# Nanobody variants against Lactobacillus Csm2

The nanobody covered a mostly helical surface of the CRISPR system Cms protein Csm2 from Lactobacillus, where hydrophobic side chains lay among charged ones, bordered by loops. All structures were computed, and each mutation's effect on binding was estimated in silico rather than measured.

Target sequence: MAFQAGRNNNRNQEPVKHIAEGITVSFKPNSYVSEAEEVIKACKNELHFKVRKDEITYSQLRKILAMTSTIYDLANMGDVETALEKVQYFKIQLIYTAGRNEAMREFIDASRLVLICDLISKYAERNKPVRKKLIRLCKYMEALVAYFKYYGGKD

Starting nanobody: QVQLVETGGGLVQPGGSLRLSCTASGFSFGYTFDYWVRQAPGKGLEWLSEIVSGLGYISYADSVKGRFTISRDNAKNTLYLQMNSLQPDDTAVYFCAKFVSGYGSFGLPMDYWGQGTQVTVSS

In silico complex, binder last:
């Protein structure tokens, strides 16, 4: 059966759940941890961590988290400009992952990770302080991984 | 293609108010940064305010905080800037802009700009 229409021209997609539409992420200091939990709960409850043949896995999330360790170190050291360059690389890897894996795309969209990268970059362009947001991005990714493991995500 | 059209500019006395509108046409996918920028005579561009869809962020430059209010009507695909307590140094061409935060093969991360609307604050 041929697929048509949709982001991947997939016509056989009986209601693709775009779980991002049911989730609020504000990425504020007092909410981002609970928002990470809600993202993972939606991935579990709405998708069972899967979209068709694609899965959200611990291995994939750890790879993404690993990319944040350099951002975290640079931001803590005060090298914000280099940290911002690493955010652009991180963003590209998120986009690459979302293009190859429909379940990871739902996770990346629901968590707003690409948008958060763009938020940080736009704040920097406008000479607004971003060091705390850089650190929060890294801790947000930690929270996402922690809740994925907590709610029984595989591998 | 995305097109942005600003309206609502004009001549106003110091202390007065204006409301700018920016109507978008065309198609875009993903979350957006919808924002206002101005260019005073002989000056560079000054970013003023933005809304980030998908996160609920609203922010202002210090120069306009408390006097200007940005808002958006999604049904009309229109961005607004309510400008109060206008002073002569607010005189500028005001532009709306939209950055589409995109990913995947269908979205290009790029900024779109309107043609601008003149605001003149003078006695």
């Amino acid at each position: 059966m041929a697929f048509q229409a949709g982001r991947n021209n997939n016509r056989n997609q009986e209601p693709v759940k775009h779980i991002a539409e049911g989730i609020t992420v504000s990425f504020k200091p007092n909410s981002y941890v609970s928002e990470a939990e809600e993202v993972i709960k939606a991935c579990k409850n709405e998708l069972h961590f899967k979209v068709r043949k694609d899965e959200i896995t611990y291995s994939q999330l750890r790879k993404i988290l690993a990319m944040t360790s350099t951002i975290y170190d640079l931001a803590n050291m005060g090298d914000v400009e280099t940290a911002l360059e690493k955010v652009q690389y991180f963003k590209i890897q998120l986009i690459y992952t979302a293009g190859r894996n429909e379940a990871m795309r739902e996770f990346i969209d629901a968590s707003r990770l690409v948008l958060i990268c763009d938020l940080i970059s736009k704040y920097a362009e406008r000479n607004k302080p971003v060091r705390k947001k850089l650190i929060r991005l890294c801790k947000y990714m930690e929270a996402l991984v922690a809740y994925f493991k907590y709610y029984g995500g595989k591998d | 293609q995305v097109q942005l059209v600003e309206t609502g500019g004009g001549l106003v006395q110091p202390g007065g108010s204006l409301r700018l509108s920016c109507t978008a046409s065309g198609f875009s996918f993903g979350y957006t940064f919808d924002y206002w920028v101005r260019q005073a005579p002989g000056k560079g561009l000054e970013w003023l305010s933005e809304i980030v869809s998908g996160l609920g962020y609203i922010s202002y430059a210090d120069s306009v905080k408390g006097r200007f209010t940005i808002s958006r009507d999604n049904a009309k695909n229109t961005l607004y800037l309510q400008m109060n307590s206008l002073q002569p140094d607010d005189t500028a061409v005001y532009f709306c802009a939209k950055f589409v935060s995109g990913y995947g093969s269908f979205g290009l991360p790029m900024d779109y700009w309107g043609q601008g609307t003149q605001v003149t604050v003078s006695s």

Numbering is sequential along each chain and follows no antibody scheme. Each design was made from, and compared with, the best one so far, called the baseline.

## Y103→V

In the binder's CDR3, Y103 rested against target I95, A98 and V114. Valine improved predicted binding, and this design became the baseline. V103 kept target A98 but traded the other partners for R105, I108 and D109. A compact hydrophobic side chain may have fitted between these helical residues more easily than a bulky, polar-tipped ring.

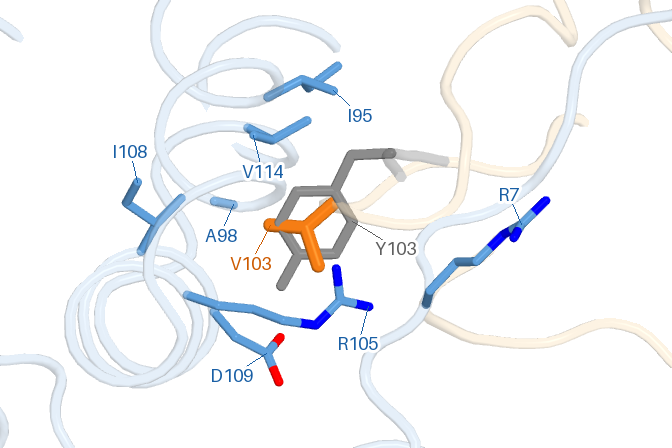
Y103→V, with the old side chain gray, the new one orange and target residues blue, including I95, A98, R105 and I108. In every panel, a dashed line is a polar contact in that particular model; the text follows the consensus of the predictions, so the two can differ.

## L55→S

L55, in the binder's CDR2, lay among target V25, R112, L115 and L119. Serine brought a large predicted loss, so leucine stayed. S55 only grazed target T24, V25, S26 and L115, and was probably too short and polar to fill this largely hydrophobic site.

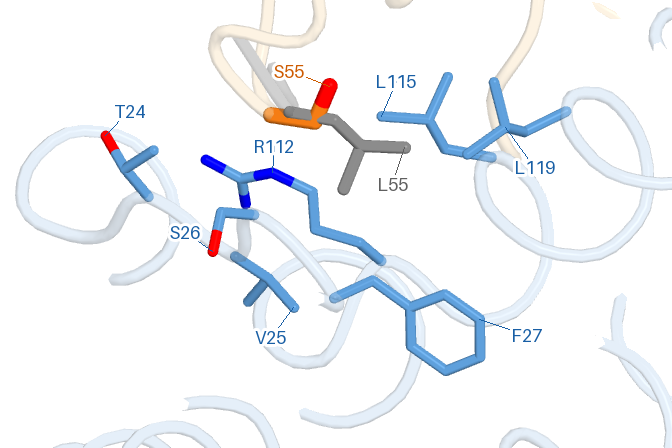
L55→S beside target V25, R112, L115 and L119.

## Y57→D

Nearby, binder Y57 leaned on target L119 and Y123. The aspartate design outperformed the baseline in silico and replaced it. D57 kept both contacts while adding a salt bridge to target K28 and a hydrogen bond to Y123. The backbone of binder Y60 also gained a hydrogen bond to target K128. A carboxylate likely suited this spot because it could pair with a lysine and a tyrosine hydroxyl at once.

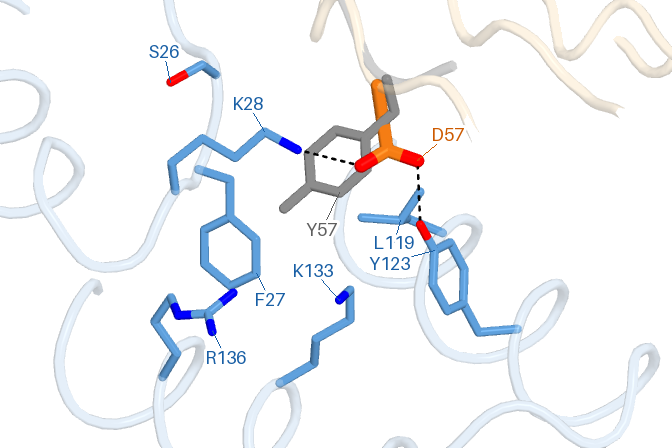
Y57→D with target K28, L119 and Y123.

## F33→I

The ring of binder F33, in CDR1, spanned target L115, D118, L119 and K122. Isoleucine ranked worse and was dropped. I33 reached only L119. Binder L55 and D57 both lost contact with that leucine, and D57 lost its hydrogen bond to target Y123. New contacts from binder Y31 to target D109 and R112 apparently did not offset the looser packing.

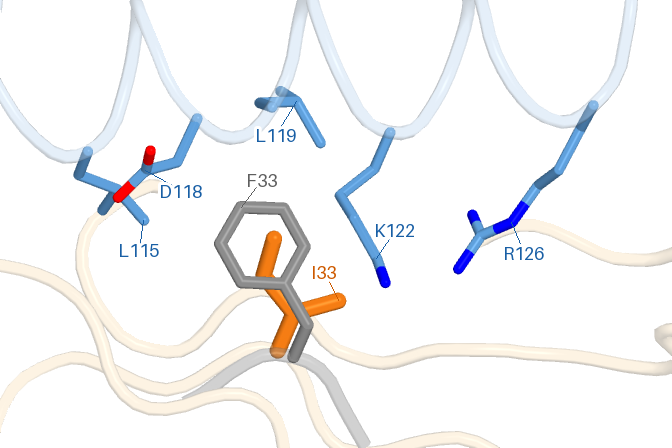
F33→I facing target L115, D118, L119 and K122.

## L55→V

In the baseline, binder L55 touched target V25, R112, L115, I116 and L119. Valine left predicted binding essentially unchanged, and leucine was retained. V55 met target V25, S26, R112 and L115 but no longer I116 or L119, and binder V52 lost target L115. The contrast with serine suggested that hydrophobic character mattered more than leucine's full reach.

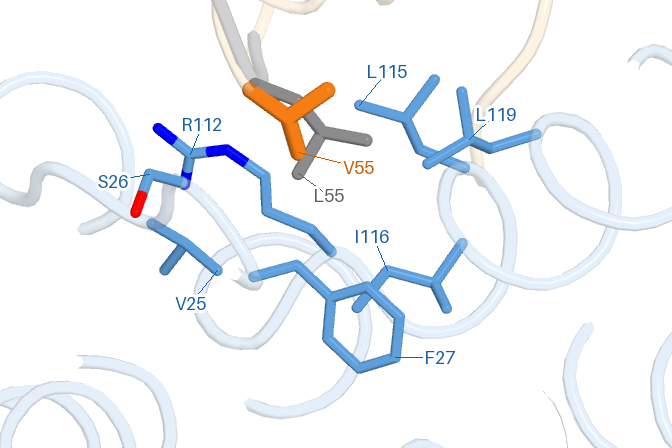
L55→V among target V25, S26, R112, L115, I116 and L119.

## G30→R

Binder G30, in CDR1, had no lasting contact with the target. Arginine produced a predicted gain and joined V103 and D57 in the baseline. R30 lay against target A20 and formed salt bridges with E21 and D109, while binder Y31 gained packing against D109 and a hydrogen bond to its backbone. The long, positive side chain probably helped by reaching acidic groups that glycine could not.

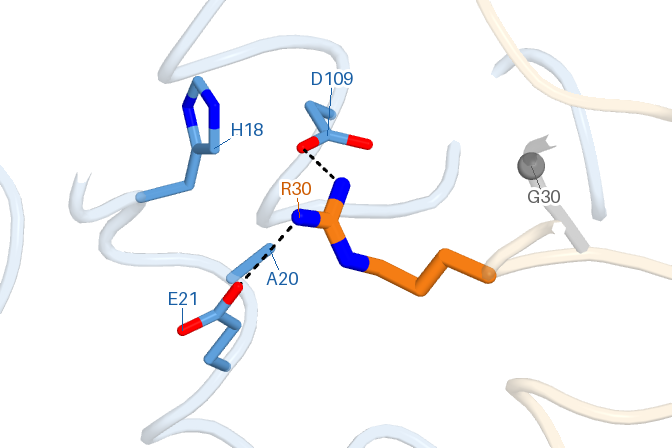
G30→R near target H18, A20, E21 and D109.

## V103→L

Binder V103 contacted target A98, R105 and I108. With leucine, the design ranked about the same, so valine stayed. L103 kept those partners and added target I95 and D109. The site seemed to accept either aliphatic side chain, with no clear reward for touching more residues.

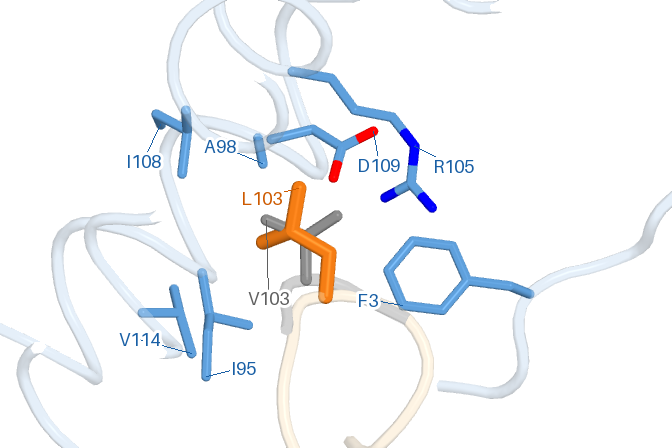
V103→L with target I95, A98, R105, I108 and D109.

## F27→L

The binder's F27, in CDR1, had no consistent target partner. Leucine gave neither a predicted gain nor a loss and was not adopted. L27 was equally unengaged, which probably explained the tolerance. Elsewhere, binder S101 and V103 picked up contacts, while binder Y31 lost a hydrogen bond to target D109, and binder W47 and Y60 let go of target K128.

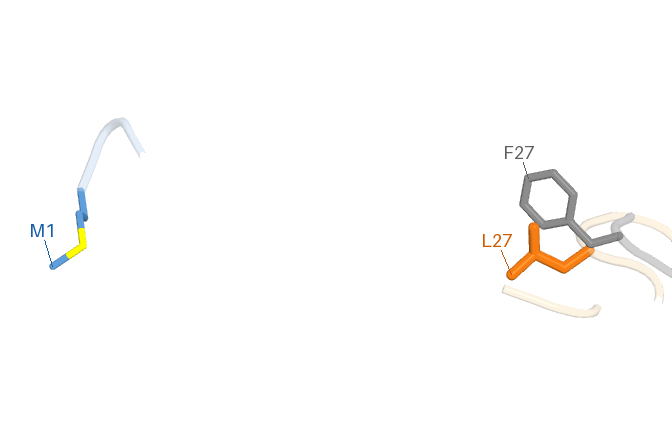
Binder F27→L, shown with target M1.

## G104→E

Binder G104, in CDR3, only brushed target F3 and R105. Predicted binding was unchanged with glutamate, and the baseline stood. Despite their opposite charges, E104 merely skimmed target R105 and made no salt bridge. Binder V103 gained contact with target D109, while binder R30 lost its bridge to target E21. The new charge apparently lacked a well-placed partner.

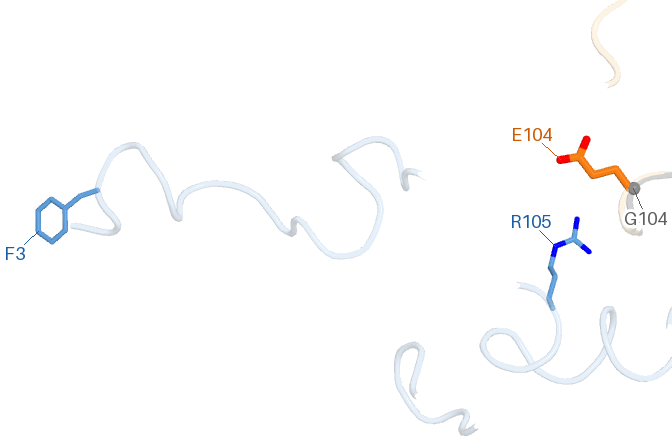
G104→E beside target F3 and R105.

## Y31→N

Binder Y31 hydrogen-bonded to the side chain and backbone of target D109 and lay across D109, R112 and L115. Asparagine underperformed in silico and was set aside. N31 kept only the bond to the D109 side chain and the contact with L115. The binder also lost contacts with target Y123 and K128, though it gained others with K122 and D109. The small amide probably could not replace the ring's broad packing surface.

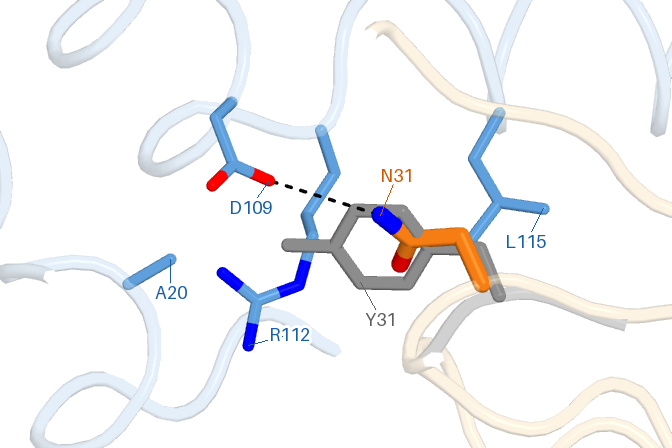
Y31→N with target A20, D109, R112 and L115.

## L55→K

Binder L55 nestled among target V25, S26, R112, L115, I116 and L119. Lysine sharply reduced predicted binding and was rejected. The nanobody shifted on the target, leaving K55 against target T24 alone. New contacts formed elsewhere, but binder Y31 lost its hydrogen bonds to target D109 and its contact with L115. A positive charge was likely costly in a hydrophobic site bordered by arginine.

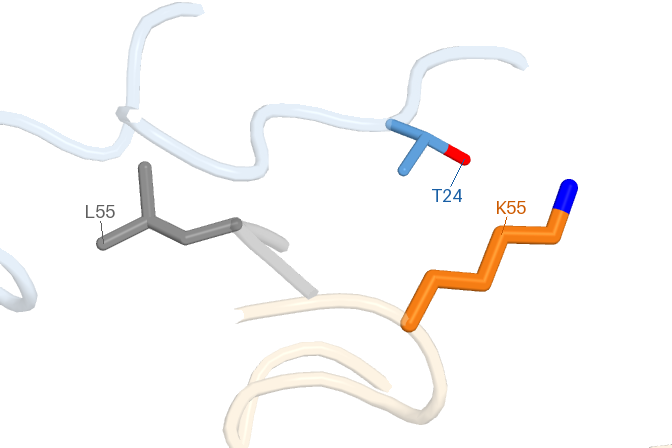
L55→K near target T24, with the old binder laid onto the new pose.

## D57→Y

Binder D57 formed a salt bridge with target K28, touched L119 and Y123, and hydrogen-bonded to Y123. Restoring tyrosine caused a predicted loss, so aspartate remained. Y57 contacted the same residues and hydrogen-bonded to the backbone of target F27, but the salt bridge and the Y123 hydrogen bond disappeared. Binder W47 and Y60 also lost target K128. This supported the inference that aspartate's polar interactions outweighed aromatic packing here.

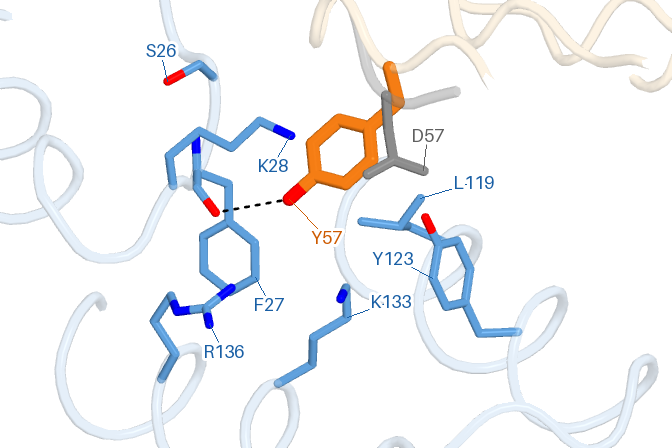
D57→Y with target F27, K28, L119 and Y123.

## F27→W

Binder F27 still made no stable contact with Csm2. Tryptophan ranked level with the baseline, which was kept. W27 found no steady partner either, suggesting, as leucine had, that side-chain size here mattered little to the interface.

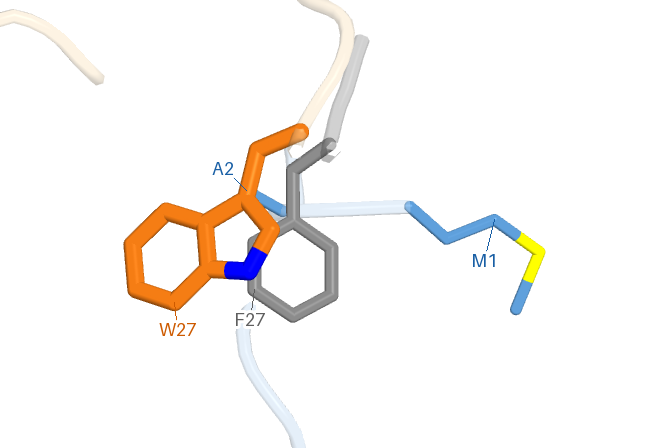
Binder F27→W, shown with target M1 and A2.

## S28→T

The neighboring binder residue, S28, also lacked a persistent target contact. Threonine made no appreciable difference to predicted binding and was not carried forward. T28 remained unengaged, so its extra methyl group presumably had nothing on the target to rest against.

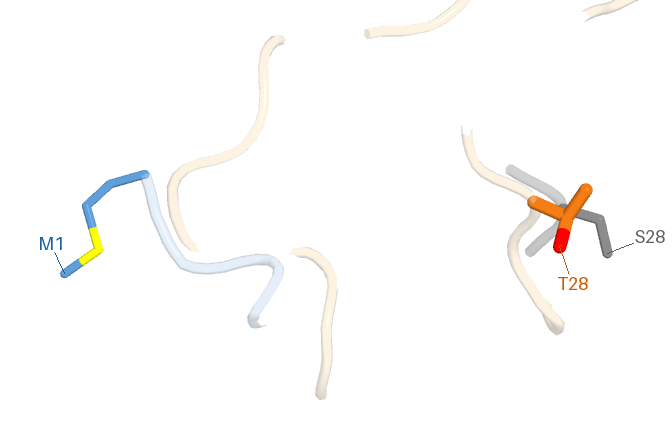
Binder S28→T, shown with target M1.

## F33→I

Binder F33 still spanned target L115, D118, L119 and K122, now in a baseline containing R30. This time isoleucine ranked about the same, and phenylalanine was retained. I33 held target D118 and K122, while binder S101 gained contact with target L115. The earlier losses at binder L55 and D57 did not recur. Because the two backgrounds differed only at position 30, R30 may have steadied the interface enough to tolerate the smaller side chain.

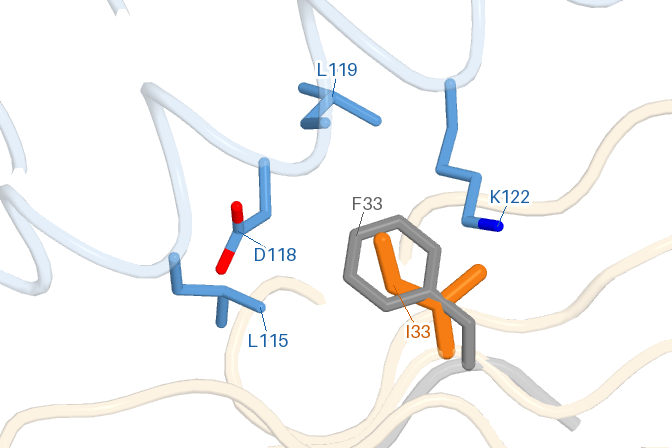
F33→I against target L115, D118, L119 and K122.

## G30→R + Y57→D + Y103→V

The best design overall carried these three mutations. It ranked far better than the start, and its interface was predicted with confidence.

Final sequence: QVQLVETGGGLVQPGGSLRLSCTASGFSFRYTFDYWVRQAPGKGLEWLSEIVSGLGDISYADSVKGRFTISRDNAKNTLYLQMNSLQPDDTAVYFCAKFVSGVGSFGLPMDYWGQGTQVTVSS

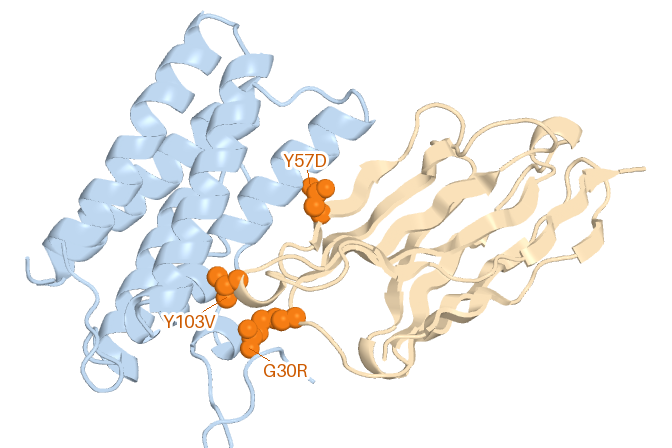
The final complex, with the target pale blue, the binder pale orange and the side chains of G30→R + Y57→D + Y103→V as orange spheres.

## What this target wants from a binder

The predictions favored hydrophobic cover over target V25, L115 and L119. Binder position 55 was the most sensitive one tested, accepting leucine or valine. Position 31 preferred tyrosine, which combined packing with hydrogen bonds. Phenylalanine was the safer choice at 33, although isoleucine was tolerated alongside R30. At 103, facing target A98 and I108, valine ranked above tyrosine and leucine did about as well.

Around this center, the predictions favored complementary charges within reach of their partners: binder arginine at 30 for target E21 and D109, and binder aspartate at 57 for target K28. Binder E50 paired with target R126, and binder F99 and S101 met target D118, but these positions were never varied. Mutations at binder 27, 28 and 104 offered no clear benefit.

The choices to avoid, according to the predictions, were tyrosine at 57 or 103, asparagine at 31 and, above all, a small polar or positively charged side chain at 55.